Q: The target is ClpS, the ATP-dependent Clp protease adapter protein from Actinomycetota.

Target sequence: MFILFSNLNSESETEVENSPVLTEEGDPTASTDEDVPWIVLVWNDPINLMSYVTHVLQKLFGYSTEKATQLMLDVHNKGRAVVSNGSKEKAELDVFRLHEYGLWATMQKDS

Starting binder sequence: DPKFDFKKYYEKVKAASSLRSLYSVLEEMMAAFNEQLNSLGDEDERAALLENYKENKKDFMEDYKKAFKRLAAQQ

Structure prediction before any mutation:
Amino acid sequence: MFILFSNLNSESETEVENSPVLTEEGDPTASTDEDVPWIVLVWNDPINLMSYVTHVLQKLFGYSTEKATQLMLDVHNKGRAVVSNGSKEKAELDVFRLHEYGLWATMQKDS
Amino acid sequence: DPKFDFKKYYEKVKAASSLRSLYSVLEEMMAAFNEQLNSLGDEDERAALLENYKENKKDFMEDYKKAFKRLAAQQ
């Protein structure tokens, strides 16, 4: 059971942050090869507000509000979401930053 | 007032020997918390359990972050 505040406001969704240059279409894609990159997962937490999770994902990863909202909904509805991928060093930094914002995060080699 | 038993998970975090085992502790803890929360039929009891979690999360997360830093350096 998760505490939900359904007051996700999207009135600021239209900010310049949605520029095509900032969007990487293939970023969330998992690889099936043996040398797959590391993935970073954010886990649902009983007390974090949905709007807070969305905000953190935008701040740390530069996602559009639409993308960050989709990831937050996966966290809420599926218990976790892949929020980034890359080298081990990048994943460690991403996990560290997520922890500093009070979000539960893990990293693992993509399988 | 219902309370979640964090002591077991503090011990498991301290004992974790890999990032994988540390992730398993988090997953196990969240599953146990949700099971306990869902077993409570009274809204006031559920609210108390959530407040208990909120009061303890910061301290538990600090220990978890220390374990992550230690294990990431070893991996």
């Amino acid at each position: 059971m998760f505490i939900l505040f359904s007051n996700l406001n999207s009135e600021s969704e239209t900010e310049v942050e949605n520029s095509p240059v900032l969007t990487e279409e293939g970023d969330p894609t998992a690889s099936t090869d043996e040398d797959v990159p590391w993935i970073v997962l954010v886990w649902n937490d009983p007390i974090n507000l949905m709007s807070y999770v969305t905000h953190v994902l935008q701040k740390l990863f530069g996602y559009s509000t639409e993308k960050a909202t989709q990831l937050m909904l996966d966290v809420h509805n599926k218990g976790r979401a892949v929020v980034s991928n890359g080298s081990k060093e990048k994943a460690e930094l991403d996990v560290f930053r997520l922890h500093e914002y009070g979000l539960w995060a893990t990293m693992q080699k993509d399988s | 007032d219902p309370k979640f038993d964090f002591k077991k998970y503090y011990e498991k975090v301290k004992a974790a020997s890999s990032l994988r085992s540390l992730y398993s502790v988090l997953e196990e803890m969240m599953a146990a918390f949700n099971e306990q929360l869902n077993s409570l039929g009274d809204e006031d009891e559920r609210a108390a359990l959530l407040e208990n979690y909120k009061e303890n999360k910061k301290d538990f997360m600090e220990d978890y972050k220390k374990a992550f830093k230690r294990l990431a350096a070893q991996q």

A: The structures and binding changes discussed here are all computed predictions, not measurements.

Q: Would you be able to tell me whether the binder mutation F68E damages the interface?

A: Yes, predicted binding suffers greatly. F68, in the binder's third helix, rests against target V95 and M107, and with glutamate there no reliable complex emerges. A charge probably makes a poor substitute for a ring on that nonpolar patch. The starting design remains the parent sequence, the best so far and the basis for the next candidate.

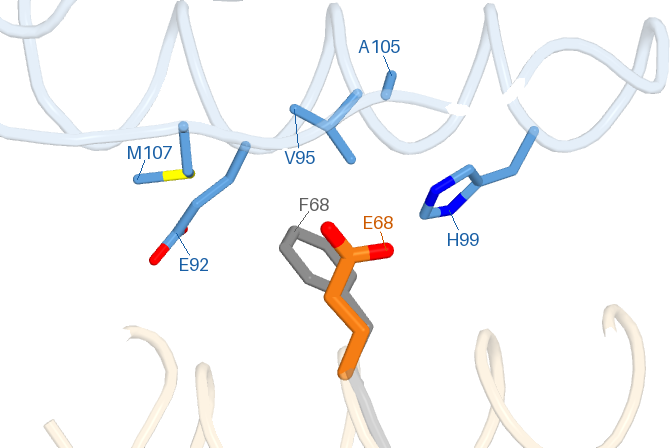
F68E on the parent's pose near target V95, H99 and M107, with the old side chain gray, the new one orange and target residues blue. Each close-up shows one of several predicted models, with close polar atoms joined by dashes; the description keeps to bonds found in a majority of the models.

Q: Estimate whether N34E improves, impairs, or maintains binding.

A: It likely impairs binding severely and is dropped. N34, in the binder's second helix, has no consistent contact with the target, yet the glutamate version cannot be placed with confidence. The contacts do not explain this.

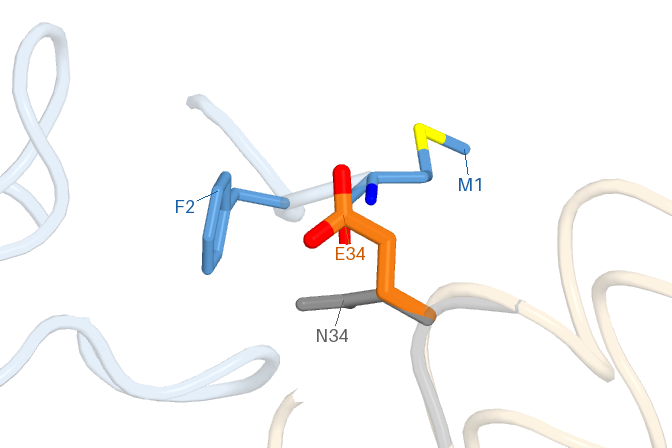
N34E on the parent's pose near target M1 and F2.

Q: Suppose someone swapped in M30L. Would that be an upgrade?

A: Yes, a predicted upgrade, and it enters the parent sequence. In the second helix, M30 touches target P46 and W104, while leucine keeps only W104. Binder Y53 also loses P46, but neighboring M29 now reaches W104. The less flexible leucine may help the helix settle around that tryptophan.

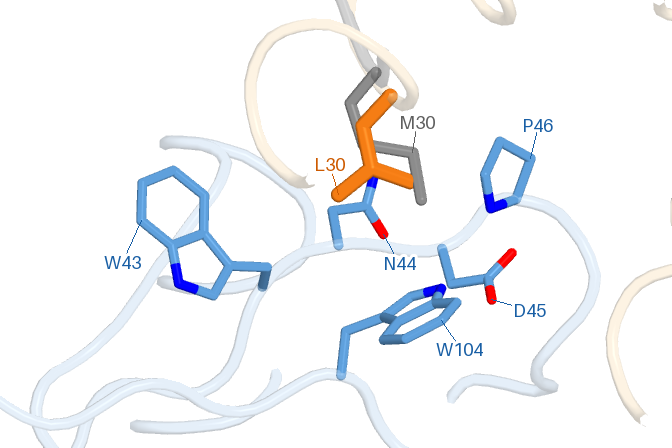
M30L with target W43, P46 and W104.

Q: Does Y23M+L26N damage the interface?

A: Yes, binding likely suffers badly, and the pair is discarded. Both positions lie in the second helix. Y23 lies against target T106 and M107 and hydrogen-bonds to the M107 backbone, while L26 contacts target W43 and W104. The candidate has no dependable pose. Losing the ring or putting a polar amide beside two tryptophans could each be responsible.

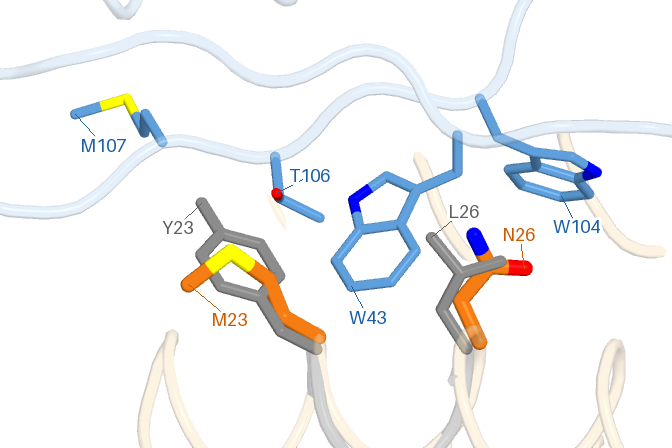
Y23M+L26N on the parent's pose with target W43, W104, T106 and M107.

Q: What is your estimate for Y53F: improved, impaired, or maintained?

A: Likely impaired, by a wide margin, so tyrosine stays. From the third helix, Y53 hydrogen-bonds to target D45 and W104 and leans on D45 and I47. Phenylalanine touches target P46 and I47 but forms neither bond. Binder Y23 also trades its M107 contacts for W43. Since the mutation removes only a hydroxyl, that group appears to anchor the interface.

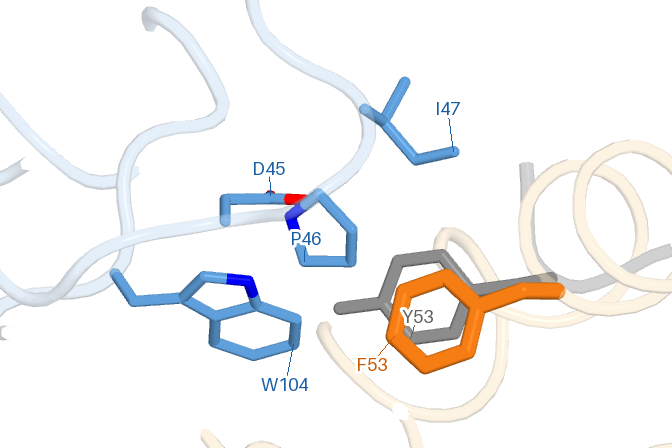
Y53F with target D45, P46, I47 and W104.

Q: Would swapping in K54V be an upgrade?

A: No, a steep predicted downgrade, and it is not kept. Lysine and valine both touch target I47 from the third helix, so the contacts offer no explanation. One possibility is that valine, branched close to the backbone, suits a helix less well.

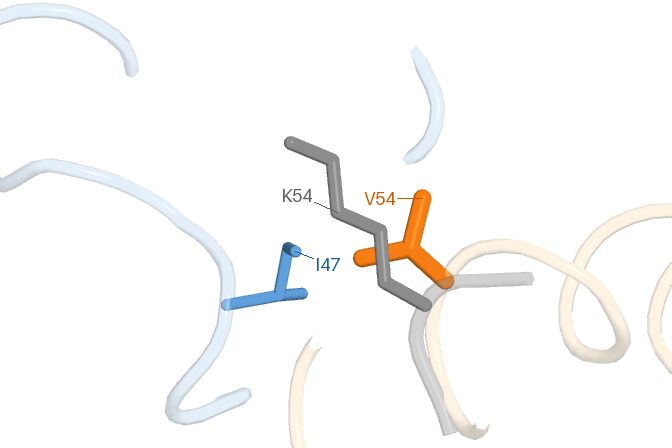
K54V beside target I47.

Q: Can you tell me whether L26W+M61L harms binding?

A: Yes, it is expected to do serious harm, and the parent sequence stands. Binder L26 sits against target W43 and W104, and M61 reaches target G102 and W104 from the third helix. With both replaced, no convincing arrangement is found. Tryptophan may crowd the site, or leucine may lack methionine's reach, but the effects cannot be separated.

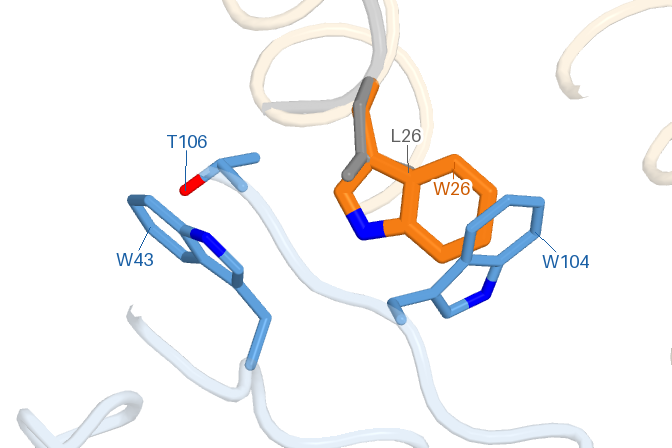
L26W on the parent's pose with target W43, W104 and T106.

Q: Estimate the effect of E27K+K57A on binding.

A: It likely impairs binding greatly, so neither mutation is retained. E27, in the second helix, touches target W43. K57, in the third, forms a salt bridge with target D45, hydrogen-bonds to the G102 backbone and lies along W104. The candidate's placement becomes uncertain. Alanine cannot do lysine's jobs, though the charge reversal at 27 may also contribute.

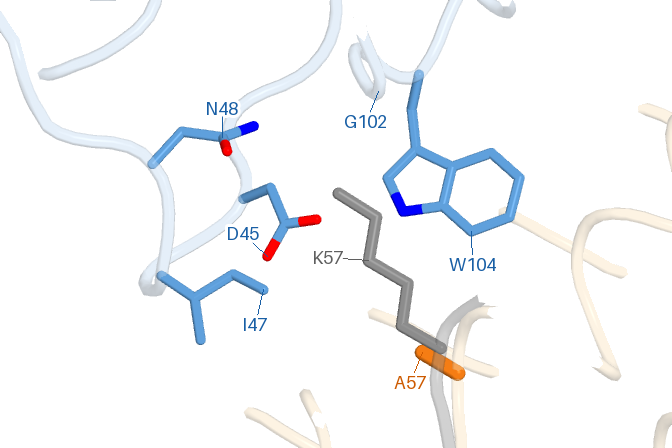
K57A on the parent's pose with target D45, G102 and W104.

Q: Suppose someone introduced L26S+Y53F. Is that an upgrade?

A: No, it is modelled as a major downgrade, with no trustworthy pose, and is set aside. Serine removes much of the binder's nonpolar surface facing target W43 and W104, and phenylalanine cannot hydrogen-bond to target D45 or W104. Y53F is already very costly alone, so this says little about serine.

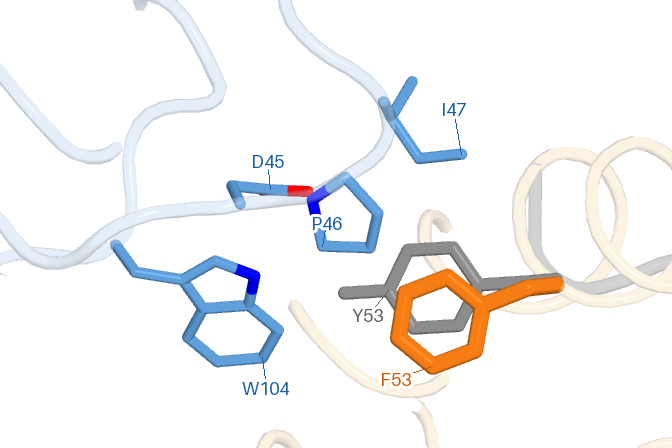
Y53F with target D45, P46, I47 and W104.

Q: Would D1S+A72V damage the interface?

A: No, it likely benefits binding, and both mutations join the parent sequence. Position 1, at the binder's tip, has no lasting target contact either way. Late in the third helix, valine keeps alanine's contact with target E92 and adds a hydrogen bond to target K88 through its backbone. Binder N34 also picks up target P46. A snugger fit at 72 is plausible, but neither mutation is seen alone.

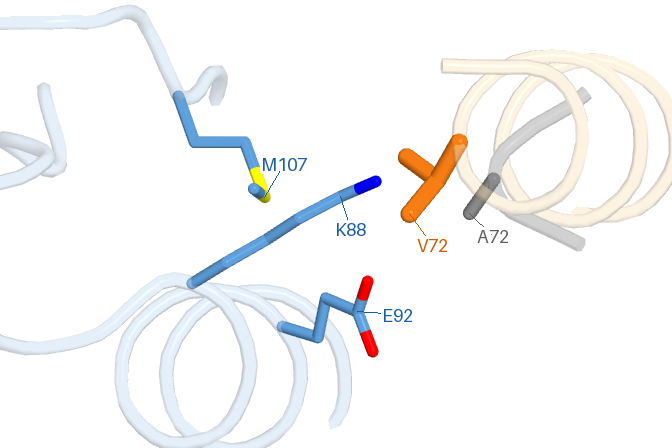
A72V with target K88, E92 and M107.

Q: Does L37D+Y53A improve, impair, or maintain binding?

A: It likely impairs binding heavily and goes no further. L37, in the second helix, touches target P46, whereas aspartate makes no stable contact. Alanine at 53 keeps target I47 but loses the hydrogen bonds to D45 and W104, and binder N34 slips off P46. New contacts from binder K57 to I47 and K69 to target F96 apparently cannot compensate.

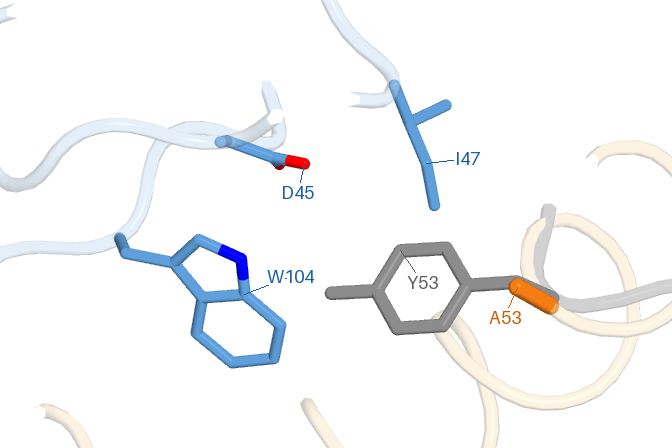
Y53A with target D45, I47 and W104.

Q: If someone swapped in E35K, would binding be better?

A: No, the prediction is more of a wash, so the parent sequence keeps glutamate. Neither side chain at this second-helix position engages the target, which may be why the charge reversal is tolerated. Binder F68 gains a contact with target H99, to no clear benefit.

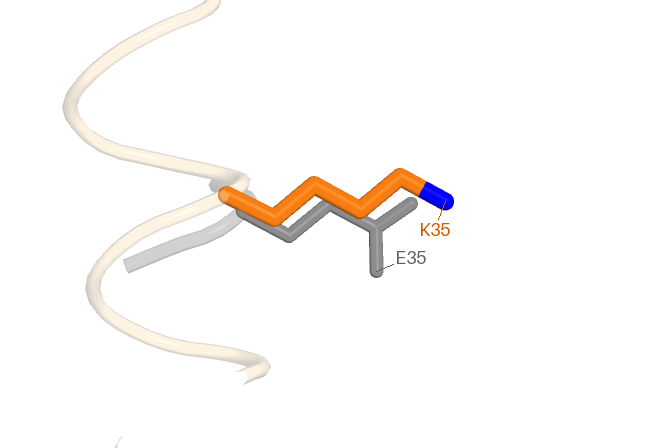
E35K, with no target residue close enough to draw.

Q: Can you say whether Y23F+K58P damages the interface?

A: No, it likely benefits binding, and this becomes the parent sequence. Phenylalanine still covers target T106 and M107, without tyrosine's hydrogen bond. Position 58, in the third helix, is out of contact before and after. Binder L30 gains target W43 as L26 loses it, and K57 settles against target D45 and I47. Binder N34 loses target P46, and V72 its bond to K88. Proline usually disrupts helices and might shift this one favorably, but neither mutation can be credited alone.

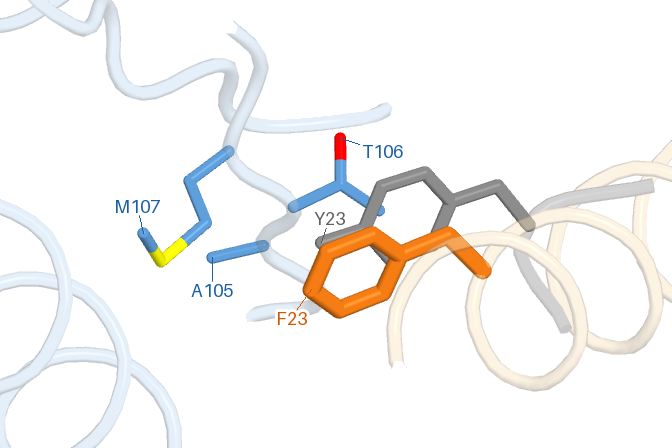
Y23F with target A105, T106 and M107.

Q: Estimate whether L26E+F33L improves, impairs, or maintains binding.

A: It likely impairs binding sharply and is rejected. Binder L26 contacts target W104, and F33, further along the second helix, rests on target P46. The candidate has no well-defined position on the target. A charge beside the tryptophan and the loss of a ring against the proline are both plausible causes.

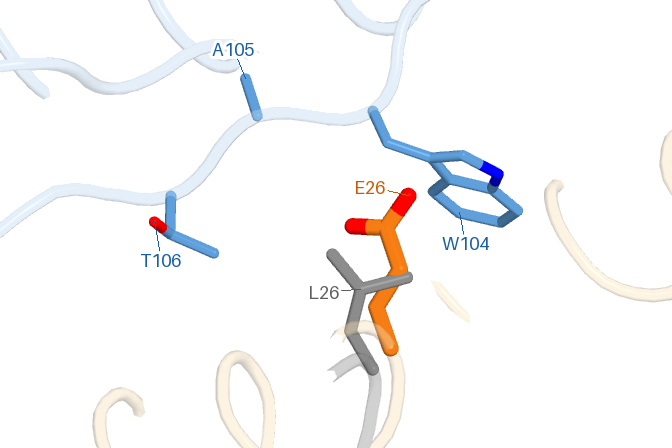
L26E on the parent's pose with target W104, A105 and T106.

Q: Suppose someone swapped in F68L+V72A. Would that be an upgrade?

A: No, a large predicted downgrade, leaving the parent sequence unchanged. Binder F68 now spans target E92, V95, F96 and H99, while leucine only grazes V95 and H99. Alanine at 72 scarcely reaches E92. Binder Q75 loses its hydrogen bonds to target K88 and E92, and K57 packs less against target D45, although L37 gains P46. The smaller side chains seem to loosen the binder's C-terminal end.

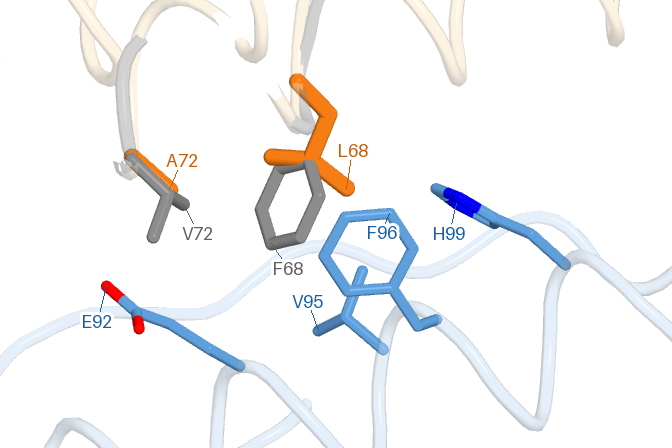
F68L+V72A, with the old binder laid onto the new pose, beside target E92, V95, F96 and H99.

Q: Would F23L+Y64E hurt the interface?

A: Yes, binding likely suffers greatly, and the pair is left behind. Binder F23 covers target T106 and M107, and Y64, in the third helix, lies against target H99 and W104. Without these rings, no credible pose is found. Glutamate is probably a poor partner for W104, but the leucine may matter too.

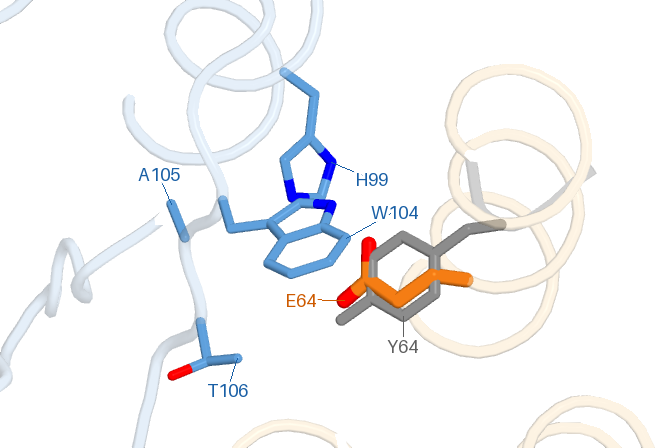
Y64E with target H99, W104, A105 and T106.

Q: What do you estimate E27D+F68L does to binding?

A: It likely impairs binding severely and is not adopted. Aspartate shortens the binder side chain that touches target W43, and leucine replaces the ring spanning target E92, V95, F96 and H99. The complex can no longer be modelled reliably. Both candidates containing F68L fare badly, which points toward the ring without isolating it.

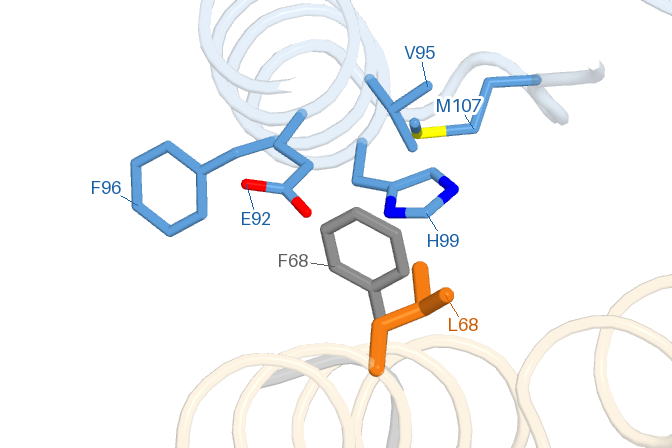
F68L on the parent's pose with target E92, V95, F96 and H99.

Q: Which design comes out best overall?

A: The one carrying D1S+Y23F+M30L+K58P+A72V. Its predicted binding is far better than the starting design's, and its interface is modelled with confidence.

Final binder sequence: SPKFDFKKYYEKVKAASSLRSLFSVLEEMLAAFNEQLNSLGDEDERAALLENYKENKPDFMEDYKKAFKRLVAQQ

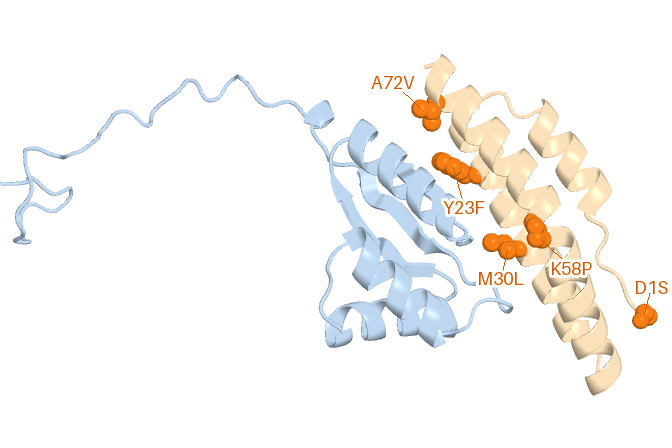
The final complex, with the target pale blue, the binder pale orange and side chains that differ from the start as orange spheres.

Q: What does this target want from a binder?

A: The predictions favor a largely nonpolar enclosure for target W104, built from binder L26, M29, L30, F60, M61 and Y64, with L30 and E27 also meeting target W43. Beside it, they favor precise polar contacts: Y53 with its hydroxyl bonded to target D45 and W104, and K57 reaching D45 and the G102 backbone. Binder F33 and L50 cover target P46, and K54 lies against I47.

The favored design also has rings at 23, against target T106 and M107, and at 68, against the target helix bearing V95 and H99. Along that helix, binder K65 pairs with E100, V72 meets E92, and Q75 bonds to K88 and E92. The hydroxyl at 23 appears dispensable.

The clearest mutations to avoid are F68E, Y53F, K54V and N34E, each predicted to be very costly alone. The predictions also disfavor replacing L26, shortening K57 or removing the rings at 23, 33 and 64, though that evidence comes only from paired mutations.